A tryptophan on a helix sat in the middle of the binding site, with a glutamine one turn away and a phenylalanine on a nearby loop. The target was a RusA family crossover junction endodeoxyribonuclease from Bacillota, and the binder was a helical miniprotein of 75 residues. All structures and outcomes here came from a structure prediction model, not from measurements, and real binding may differ.

Target: MIKFTIPFRLPSLNEYINKINRNRHAGNRFKQETEDQIIWILKGLKQRIQRPVNIKITWYEQTKRRDKDNVMSAKKFIFDALQKSGILPNDNNKYINSITEEIVYRQGDKVEVEIWEV

Starting binder: NEELEGLSPEEVKQKLAQLVSELIEGEPNGYEAMRDFIRFLKRGDISDFRRLLRNSKKISEEEALKILKRFLKSQ

Structure prediction before any mutation:
Amino acid sequence: MIKFTIPFRLPSLNEYINKINRNRHAGNRFKQETEDQIIWILKGLKQRIQRPVNIKITWYEQTKRRDKDNVMSAKKFIFDALQKSGILPNDNNKYINSITEEIVYRQGDKVEVEIWEV
Amino acid sequence: NEELEGLSPEEVKQKLAQLVSELIEGEPNGYEAMRDFIRFLKRGDISDFRRLLRNSKKISEEEALKILKRFLKSQ
């Protein structure tokens, strides 16, 4: 089992798209910086995914200000970071069996990710 | 210092990653703090992140800076 916590709220994919549309260089930097933060958190892990897995993502939002789909759109940054760290192979259809998501309110701003074999 | 001397470069990196996660947990501007930490590693500007270190009850700024300096030298 792989488990990690991102101890802050992630930006939405819409925020990235808006930055790309205004300035492609700034948008690319924003995406890279977001992924680099997650990659740093992942440096505490030694495990690699070698068989199909299920993934659970719990999104902790202190307030109910953001739309749920915008909150959950940040999983793109998490998966890209997992791939860049070498933890998740690039063939997502082969290795990801299921993704389950939940949002929890008023218990801080963080993201918890759990990954286990099928 | 003595416990740091016995660690491999990879072990220092893992310890630093865990330290940073603990320091940022519960901060209202955690994303920006982590961004500024990464920018410090690349450019040496830690103004906002240093404020976080000074206010932490989990580790002293002095101890955190020792780990950071060891990590930077191992790169």
């Amino acid at each position: 089992m792989i488990k990690f916590t991102i101890p802050f709220r992630l930006p939405s994919l819409n925020e990235y798209i808006n930055k790309i549309n205004r300035n492609r260089h700034a948008g690319n930097r924003f995406k890279q910086e977001t992924e680099d933060q997650i990659i740093w958190i992942l440096k505490g892990l030694k495990q690699r995914i070698q068989r199909p897995v299920n993934i659970k993502i719990t999104w902790y939002e202190q307030t109910k200000r953001r739309d749920k789909d915008n909150v959950m759109s940040a999983k793109k940054f998490i998966f890209d970071a997992l791939q860049k760290s070498g933890i998740l192979p690039n063939d997502n259809n082969k290795y990801i069996n299921s993704i389950t998501e939940e949002i929890v309110y008023r218990q801080g701003d963080k993201v918890e990710v759990e990954i286990w074999e099928v | 210092n003595e416990e740091l001397e016995g660690l491999s470069p990879e072990e220092v990196k893992q310890k630093l990653a865990q330290l940073v996660s603990e320091l940022i947990e519960g901060e209202p501007n955690g994303y920006e703090a982590m961004r500024d930490f990464i920018r410090f590693l690349k450019r040496g500007d830690i103004s906002d992140f240093r404020r976080l270190l000074r206010n932490s009850k989990k580790i002293s700024e002095e101890e955190a800076l020792k780990i950071l300096k060891r990590f930077l030298k191992s790169q």

At the start, binder residues L16, M34, F37, I38, L41 and F71 surrounded that tryptophan, the target's W40. The binder's I24 and E25 met the target loop carrying P7 and F8. Binder Y31 lay among target F8, P11, F30, T34 and Q37, and hydrogen-bonded to T34. The binder's R35, R39 and K42 faced two target acids, E33 and D36.

A script chose the edits. Each mutant was made from, and compared with, the best design so far, called the parent. Edits always refer to binder positions.

R35Y+K42I scored far below the parent. R35 had rested against target E33, and K42 had formed a salt bridge with target D36. The mutant could not be placed reliably on the target. Removing two positive charges opposite an acidic patch was a plausible cause, though their shares could not be separated.

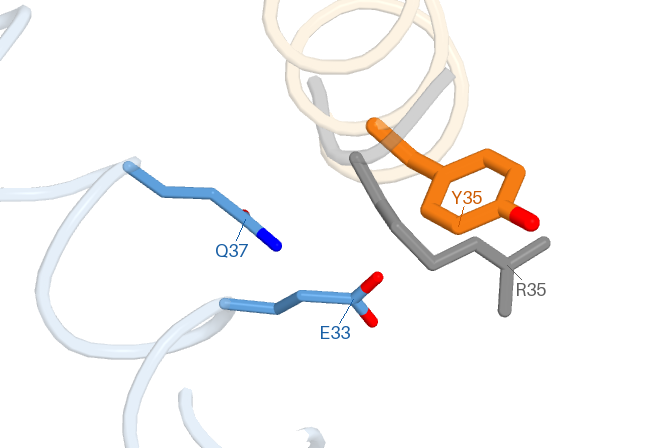
R35Y near target E33 and Q37, with the mutant laid onto the parent's pose, the old side chain gray, the new one orange and target residues blue. Each close-up shows one of several predicted models, with close polar atoms joined by dashes; some don't hold up in repeat predictions, and the text doesn't count them.

I24V+Y31F came in below the parent. Valine still touched target P7 and F8, and phenylalanine kept the tyrosine's packing partners. Lacking a hydroxyl, however, it lost the hydrogen bond to target T34. That bond was the likeliest explanation, although the smaller side chain at 24 may have contributed.

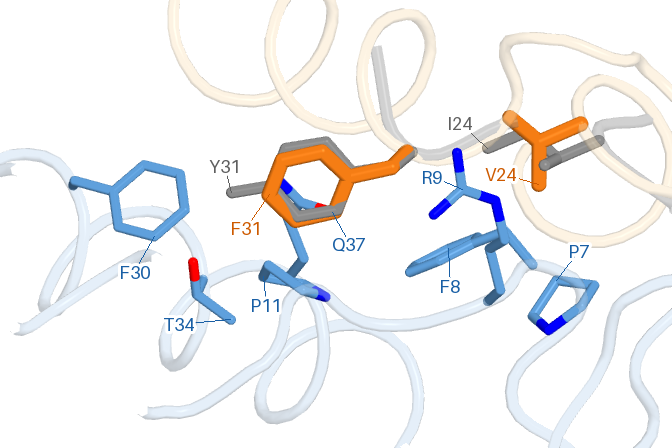
Y31F and I24V with target P7, F8, P11, F30, T34 and Q37.

With E25F+I38D, the mutant fell far below the parent. E25 had touched target P7, while I38 had packed against target Q37 and W40. No dependable binding arrangement emerged afterward. Burying aspartate's charge beside the tryptophan would be expected to be costly, but that edit was not tested alone.

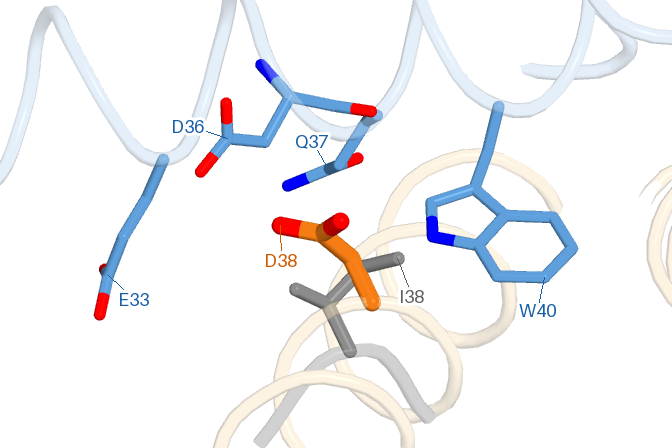
I38D, laid onto the parent's pose, near target E33, D36, Q37 and W40.

Y31A+M34V also scored far below the parent. Alanine removed the ring and hydroxyl that had spanned target F8 to T34. Valine shortened a methionine that had reached target F8, Q37 and W40. The model no longer settled on a complex, perhaps because too much of the packing surface had gone.

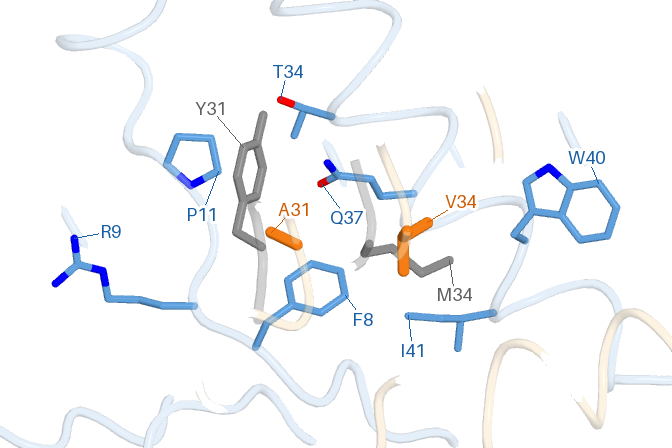
Y31A and M34V facing target F8, P11, T34, Q37 and W40.

L16H+R35E landed far below the parent. A more polar histidine replaced the leucine on target W40, and a negative charge replaced the arginine beside target E33. The binder's position became uncertain. Poorer hydrophobic packing, repulsion between acids or both could have been responsible.

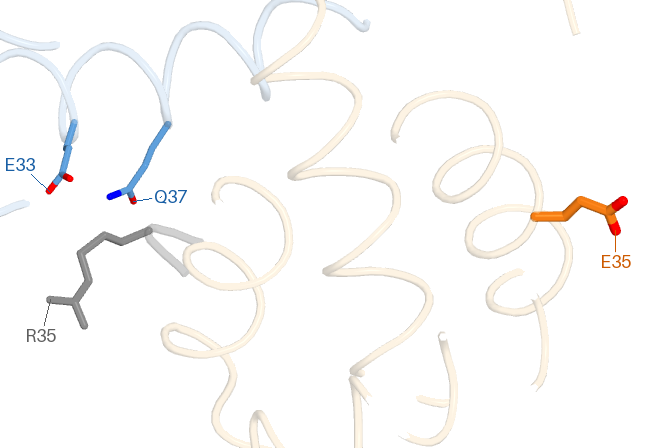
R35E, overlaid on the parent's pose, beside target E33 and Q37.

Q18S scored about level with the parent and was not kept. Glutamine and serine each only grazed target G44, which suggested that this position at the rim contributed little through either side chain.

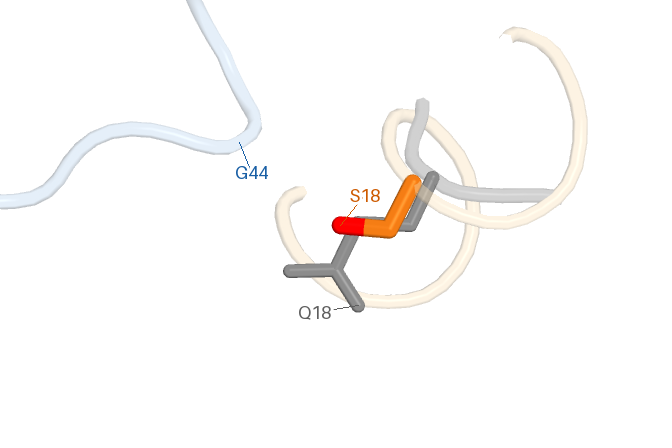
Q18S next to target G44.

The pair Y31L+K42D put the mutant far below the parent. Leucine offered neither the tyrosine's flat ring nor its hydrogen bond to target T34. Aspartate put a like charge where lysine had paired with target D36. Either change might explain why the prediction gave no trustworthy placement.

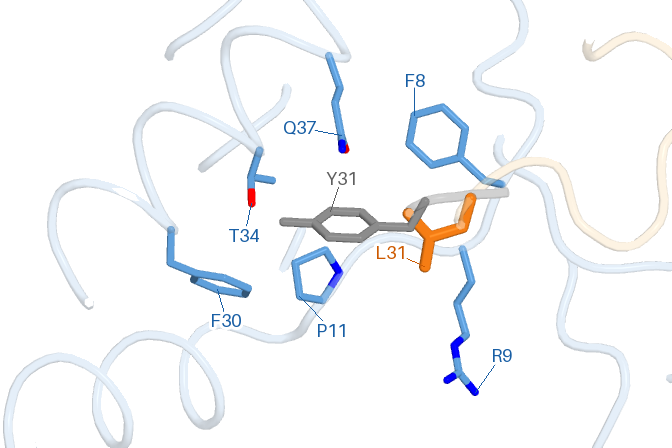
Y31L among target F8, P11, F30, T34 and Q37.

E25D+M34L scored far below the parent, and its docking was unresolved. Both edits were chemically mild: the acid on target P7 became shorter, and the residue between target F8, Q37 and W40 stayed hydrophobic. Branched leucine may have fitted less well than slender, flexible methionine, but the contacts did not establish that.

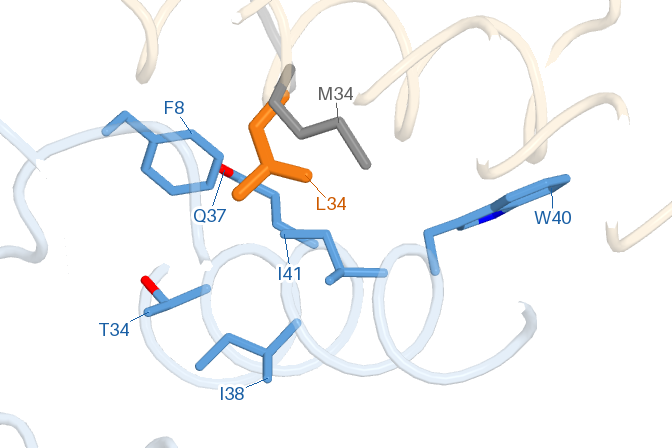
M34L, placed on the parent's pose, with target F8, T34, Q37, W40 and I41.

R35N+F37D dropped far below the parent. Asparagine removed the positive charge next to target E33, and aspartate replaced a ring that had touched target W40. The model found no convincing complex. An acid among hydrophobic side chains could have disturbed the interface or the binder's own fold, on top of any cost from losing the arginine.

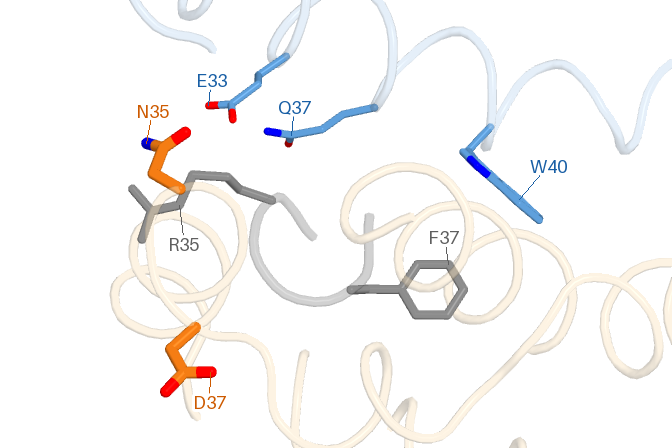
R35N and F37D, laid onto the parent's pose, near target E33, Q37 and W40.

G30A+Y31F scored below the parent. Alanine added a methyl group where glycine had just brushed target F8, and phenylalanine again lacked the hydroxyl for target T34. The new contacts were too uncertain to read. Both mutants containing Y31F had now lost ground, which pointed toward the hydroxyl without isolating it.

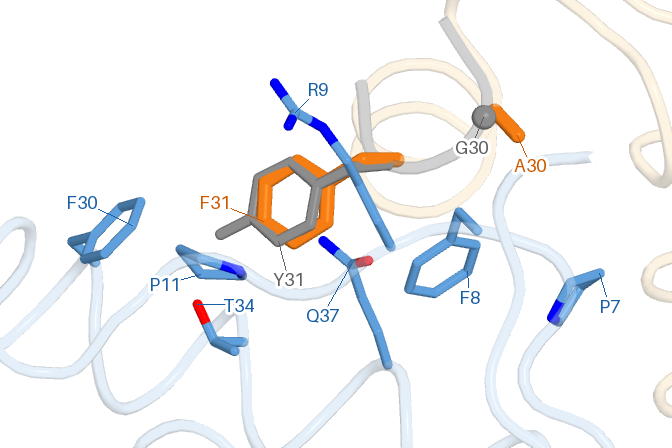
Y31F and G30A with target P7, F8, P11, F30, T34 and Q37.

F37M scored above the parent and was carried forward. Phenylalanine had packed against target W40, whereas methionine made no consistent contact with the target, so this residue's contacts did not explain the gain. Possibly a flexible side chain that was still hydrophobic let its neighbours settle more comfortably.

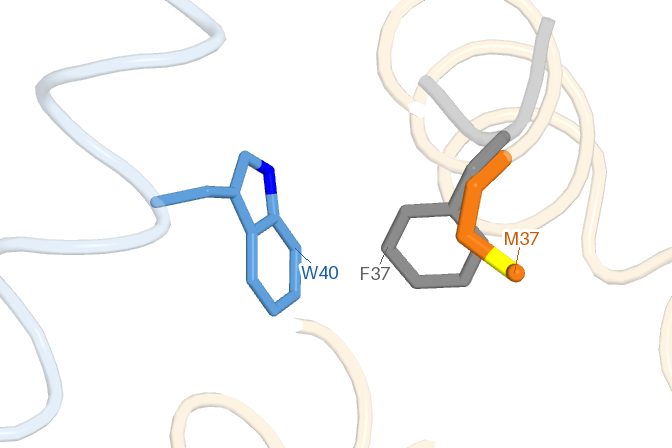
F37M beside target W40.

F71N, made on the new parent, scored below it. The phenylalanine had touched target W40, and asparagine kept no lasting hold on the target. Elsewhere, binder A17 shifted from target K43 to W40, and binder Q14 lost target G44 and K46. The ring at 71 seemed to help position the binder as well as cover the tryptophan.

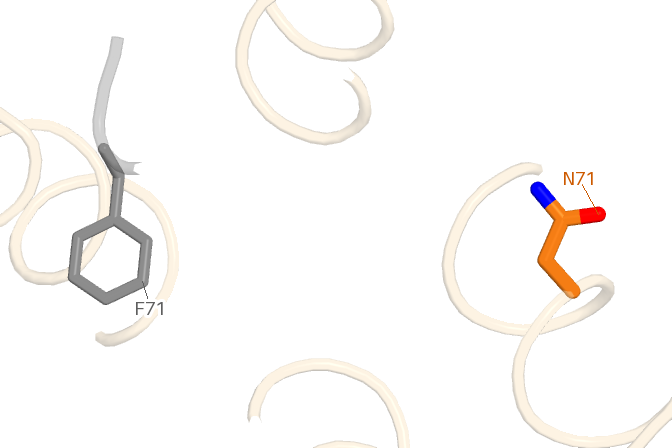
F71N, with the parent laid onto the mutant's pose and no target residue close enough to draw.

I24V+I38V came out above the parent, and both edits joined F37M. Each side chain lost a carbon but kept its partners: target P7 and F8 for V24, and target Q37 and W40 for V38. Slightly smaller hydrophobic residues may have eased the fit, although the unchanged contacts offered no direct explanation and neither edit could be credited alone.

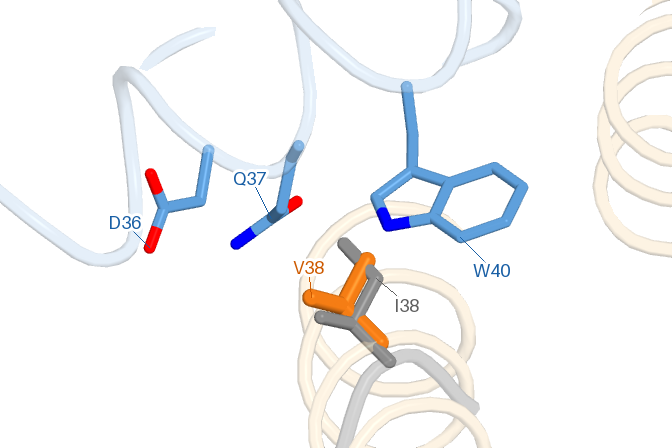
I38V against target D36, Q37 and W40.

K13E+Y31M scored far below this updated parent. K13 had made only glancing contact with target W40 and K43, while Y31 had packed against target F8, P11, T34 and Q37. The mutant had no well-defined placement. Losing the ring and its hydrogen bond seemed the larger change, though the charge reversal may also have mattered.

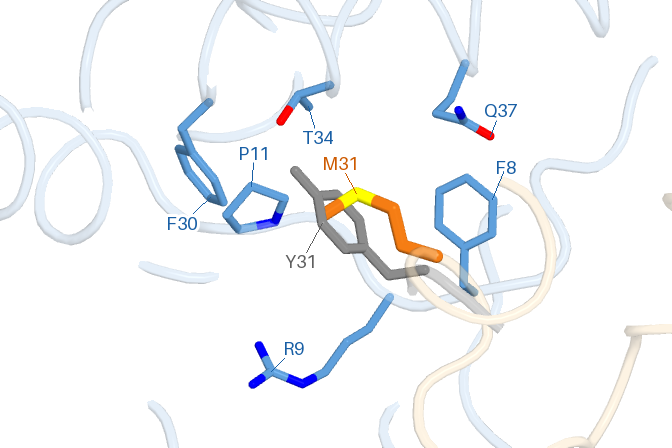
Y31M among target F8, P11, F30, T34 and Q37.

E25K+Y31L likewise ended far below the parent, without a reliable complex. Lysine reversed the charge beside target P7, and leucine removed the hydrogen bond to target T34. Y31L had now fared badly with two different companion edits, suggesting that hydrophobicity alone was not enough at 31.

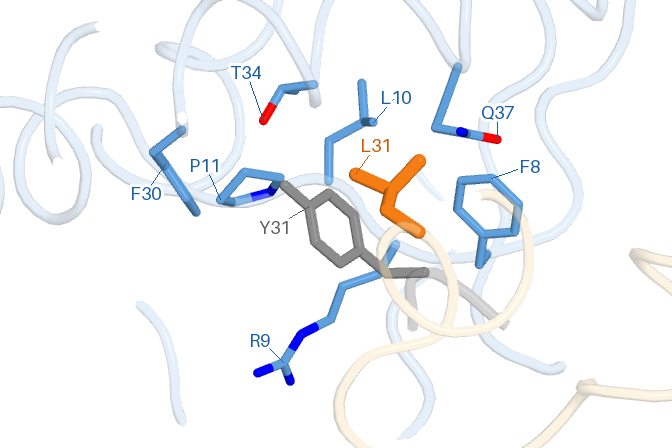
Y31L with target F8, L10, P11, F30, T34 and Q37.

K13R+Y31S left the mutant far below the parent. Here the contacts could be read: arginine made no steady contact with the target, and serine retained only target F8, losing P11, T34 and Q37. Serine has a hydroxyl too, but it was apparently too short to deliver it to target T34.

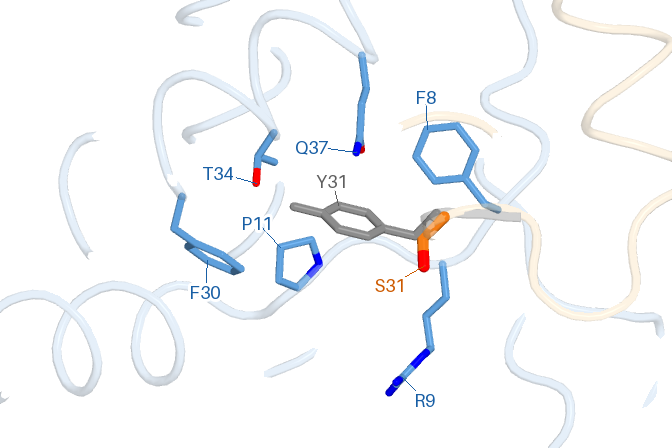
Y31S facing target F8, P11, F30, T34 and Q37.

Q18N+R35W scored far below the parent, and the model could not place it with confidence. Position 18, at the fringe near target G44, had already tolerated serine. Suspicion therefore fell mainly on the bulky, neutral tryptophan that replaced the arginine beside target E33.

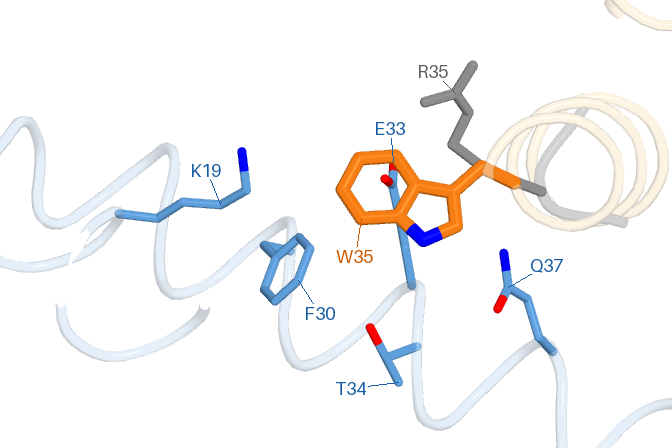
R35W near target K19, F30, E33, T34 and Q37.

With E25Q+V38T, the mutant scored below the parent. Glutamine still met target P7, and threonine still met target Q37 and W40, so no lost contact explained the drop. Threonine resembles valine in shape but trades a methyl for a hydroxyl, which may have suited the tryptophan less. The lost charge at 25 was another candidate.

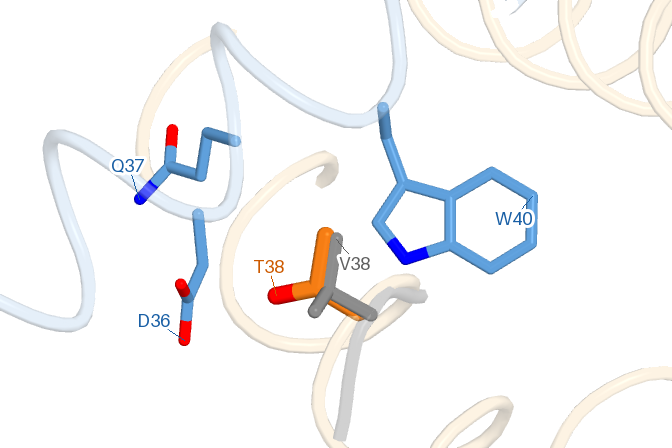
V38T against target D36, Q37 and W40.

A17V+D48Y scored far above the parent, and both edits were kept. Alanine had touched target W40 and K43, whereas the larger valine lay against target I41, K43 and G44. Binder V20 gained contact with target W40, and binder E10 took over target K46 from binder Q14, which now hydrogen-bonded to the backbone of target G44. Position 48 had no stable target contact before or after. Better seating of the binder's second helix through V17 was the natural reading, but an indirect effect of Y48 remained possible.

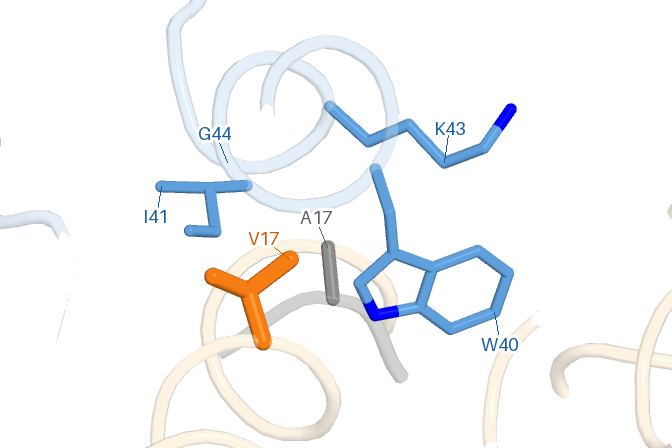
A17V with target W40, I41, K43 and G44.

That mutant was the best design overall. It carried A17V+I24V+F37M+I38V+D48Y, scored far above the starting binder and had a confidently predicted interface.

Final binder: NEELEGLSPEEVKQKLVQLVSELVEGEPNGYEAMRDMVRFLKRGDISYFRRLLRNSKKISEEEALKILKRFLKSQ

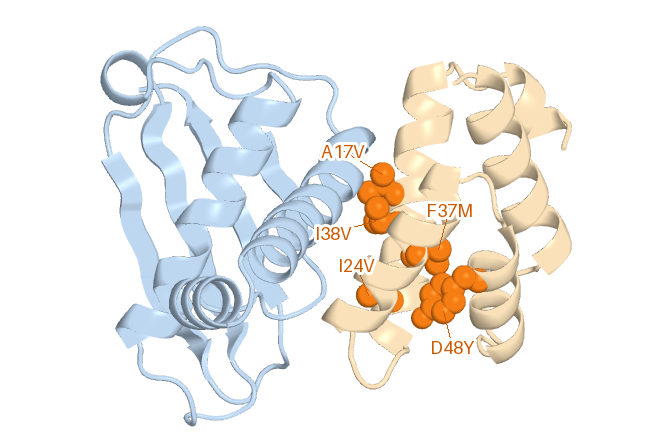
The whole final complex, with the target pale blue, the binder pale orange and the side chains that differ from the start as orange spheres.

The predictions favored a hydrophobic cradle around target W40, supplied by binder L16, V20, M34, V38, L41 and F71. Bigger was not always better: methionine outscored phenylalanine at binder position 37, and valines at 24 and 38 together outscored isoleucines. Every mutant that put a polar or charged residue at binder position 16, 37, 38 or 71 scored lower, as did both that replaced M34 with a branched side chain. Most of these were double edits, so the lessons for single positions remained inferences.

Between target F8 and T34, the predictions favored tyrosine at binder position 31, with a ring for packing and a hydroxyl at its tip. No mutant that replaced it matched its parent. Opposite target E33 and D36, they favored keeping the binder's positive R35, R39 and K42. Mutants with neutral or acidic residues at 35 or 42 all scored far lower, while R39 was never varied.

At the edges, the best design placed binder V24 on target F8, E25 on target P7, and V17 on target I41, K43 and G44, with binder Q14 hydrogen-bonding to the target backbone. Overall, the predictions favored adjusting the size and shape of hydrophobic side chains while keeping the tyrosine and the positive charges, and avoiding polar substitutions around the tryptophan.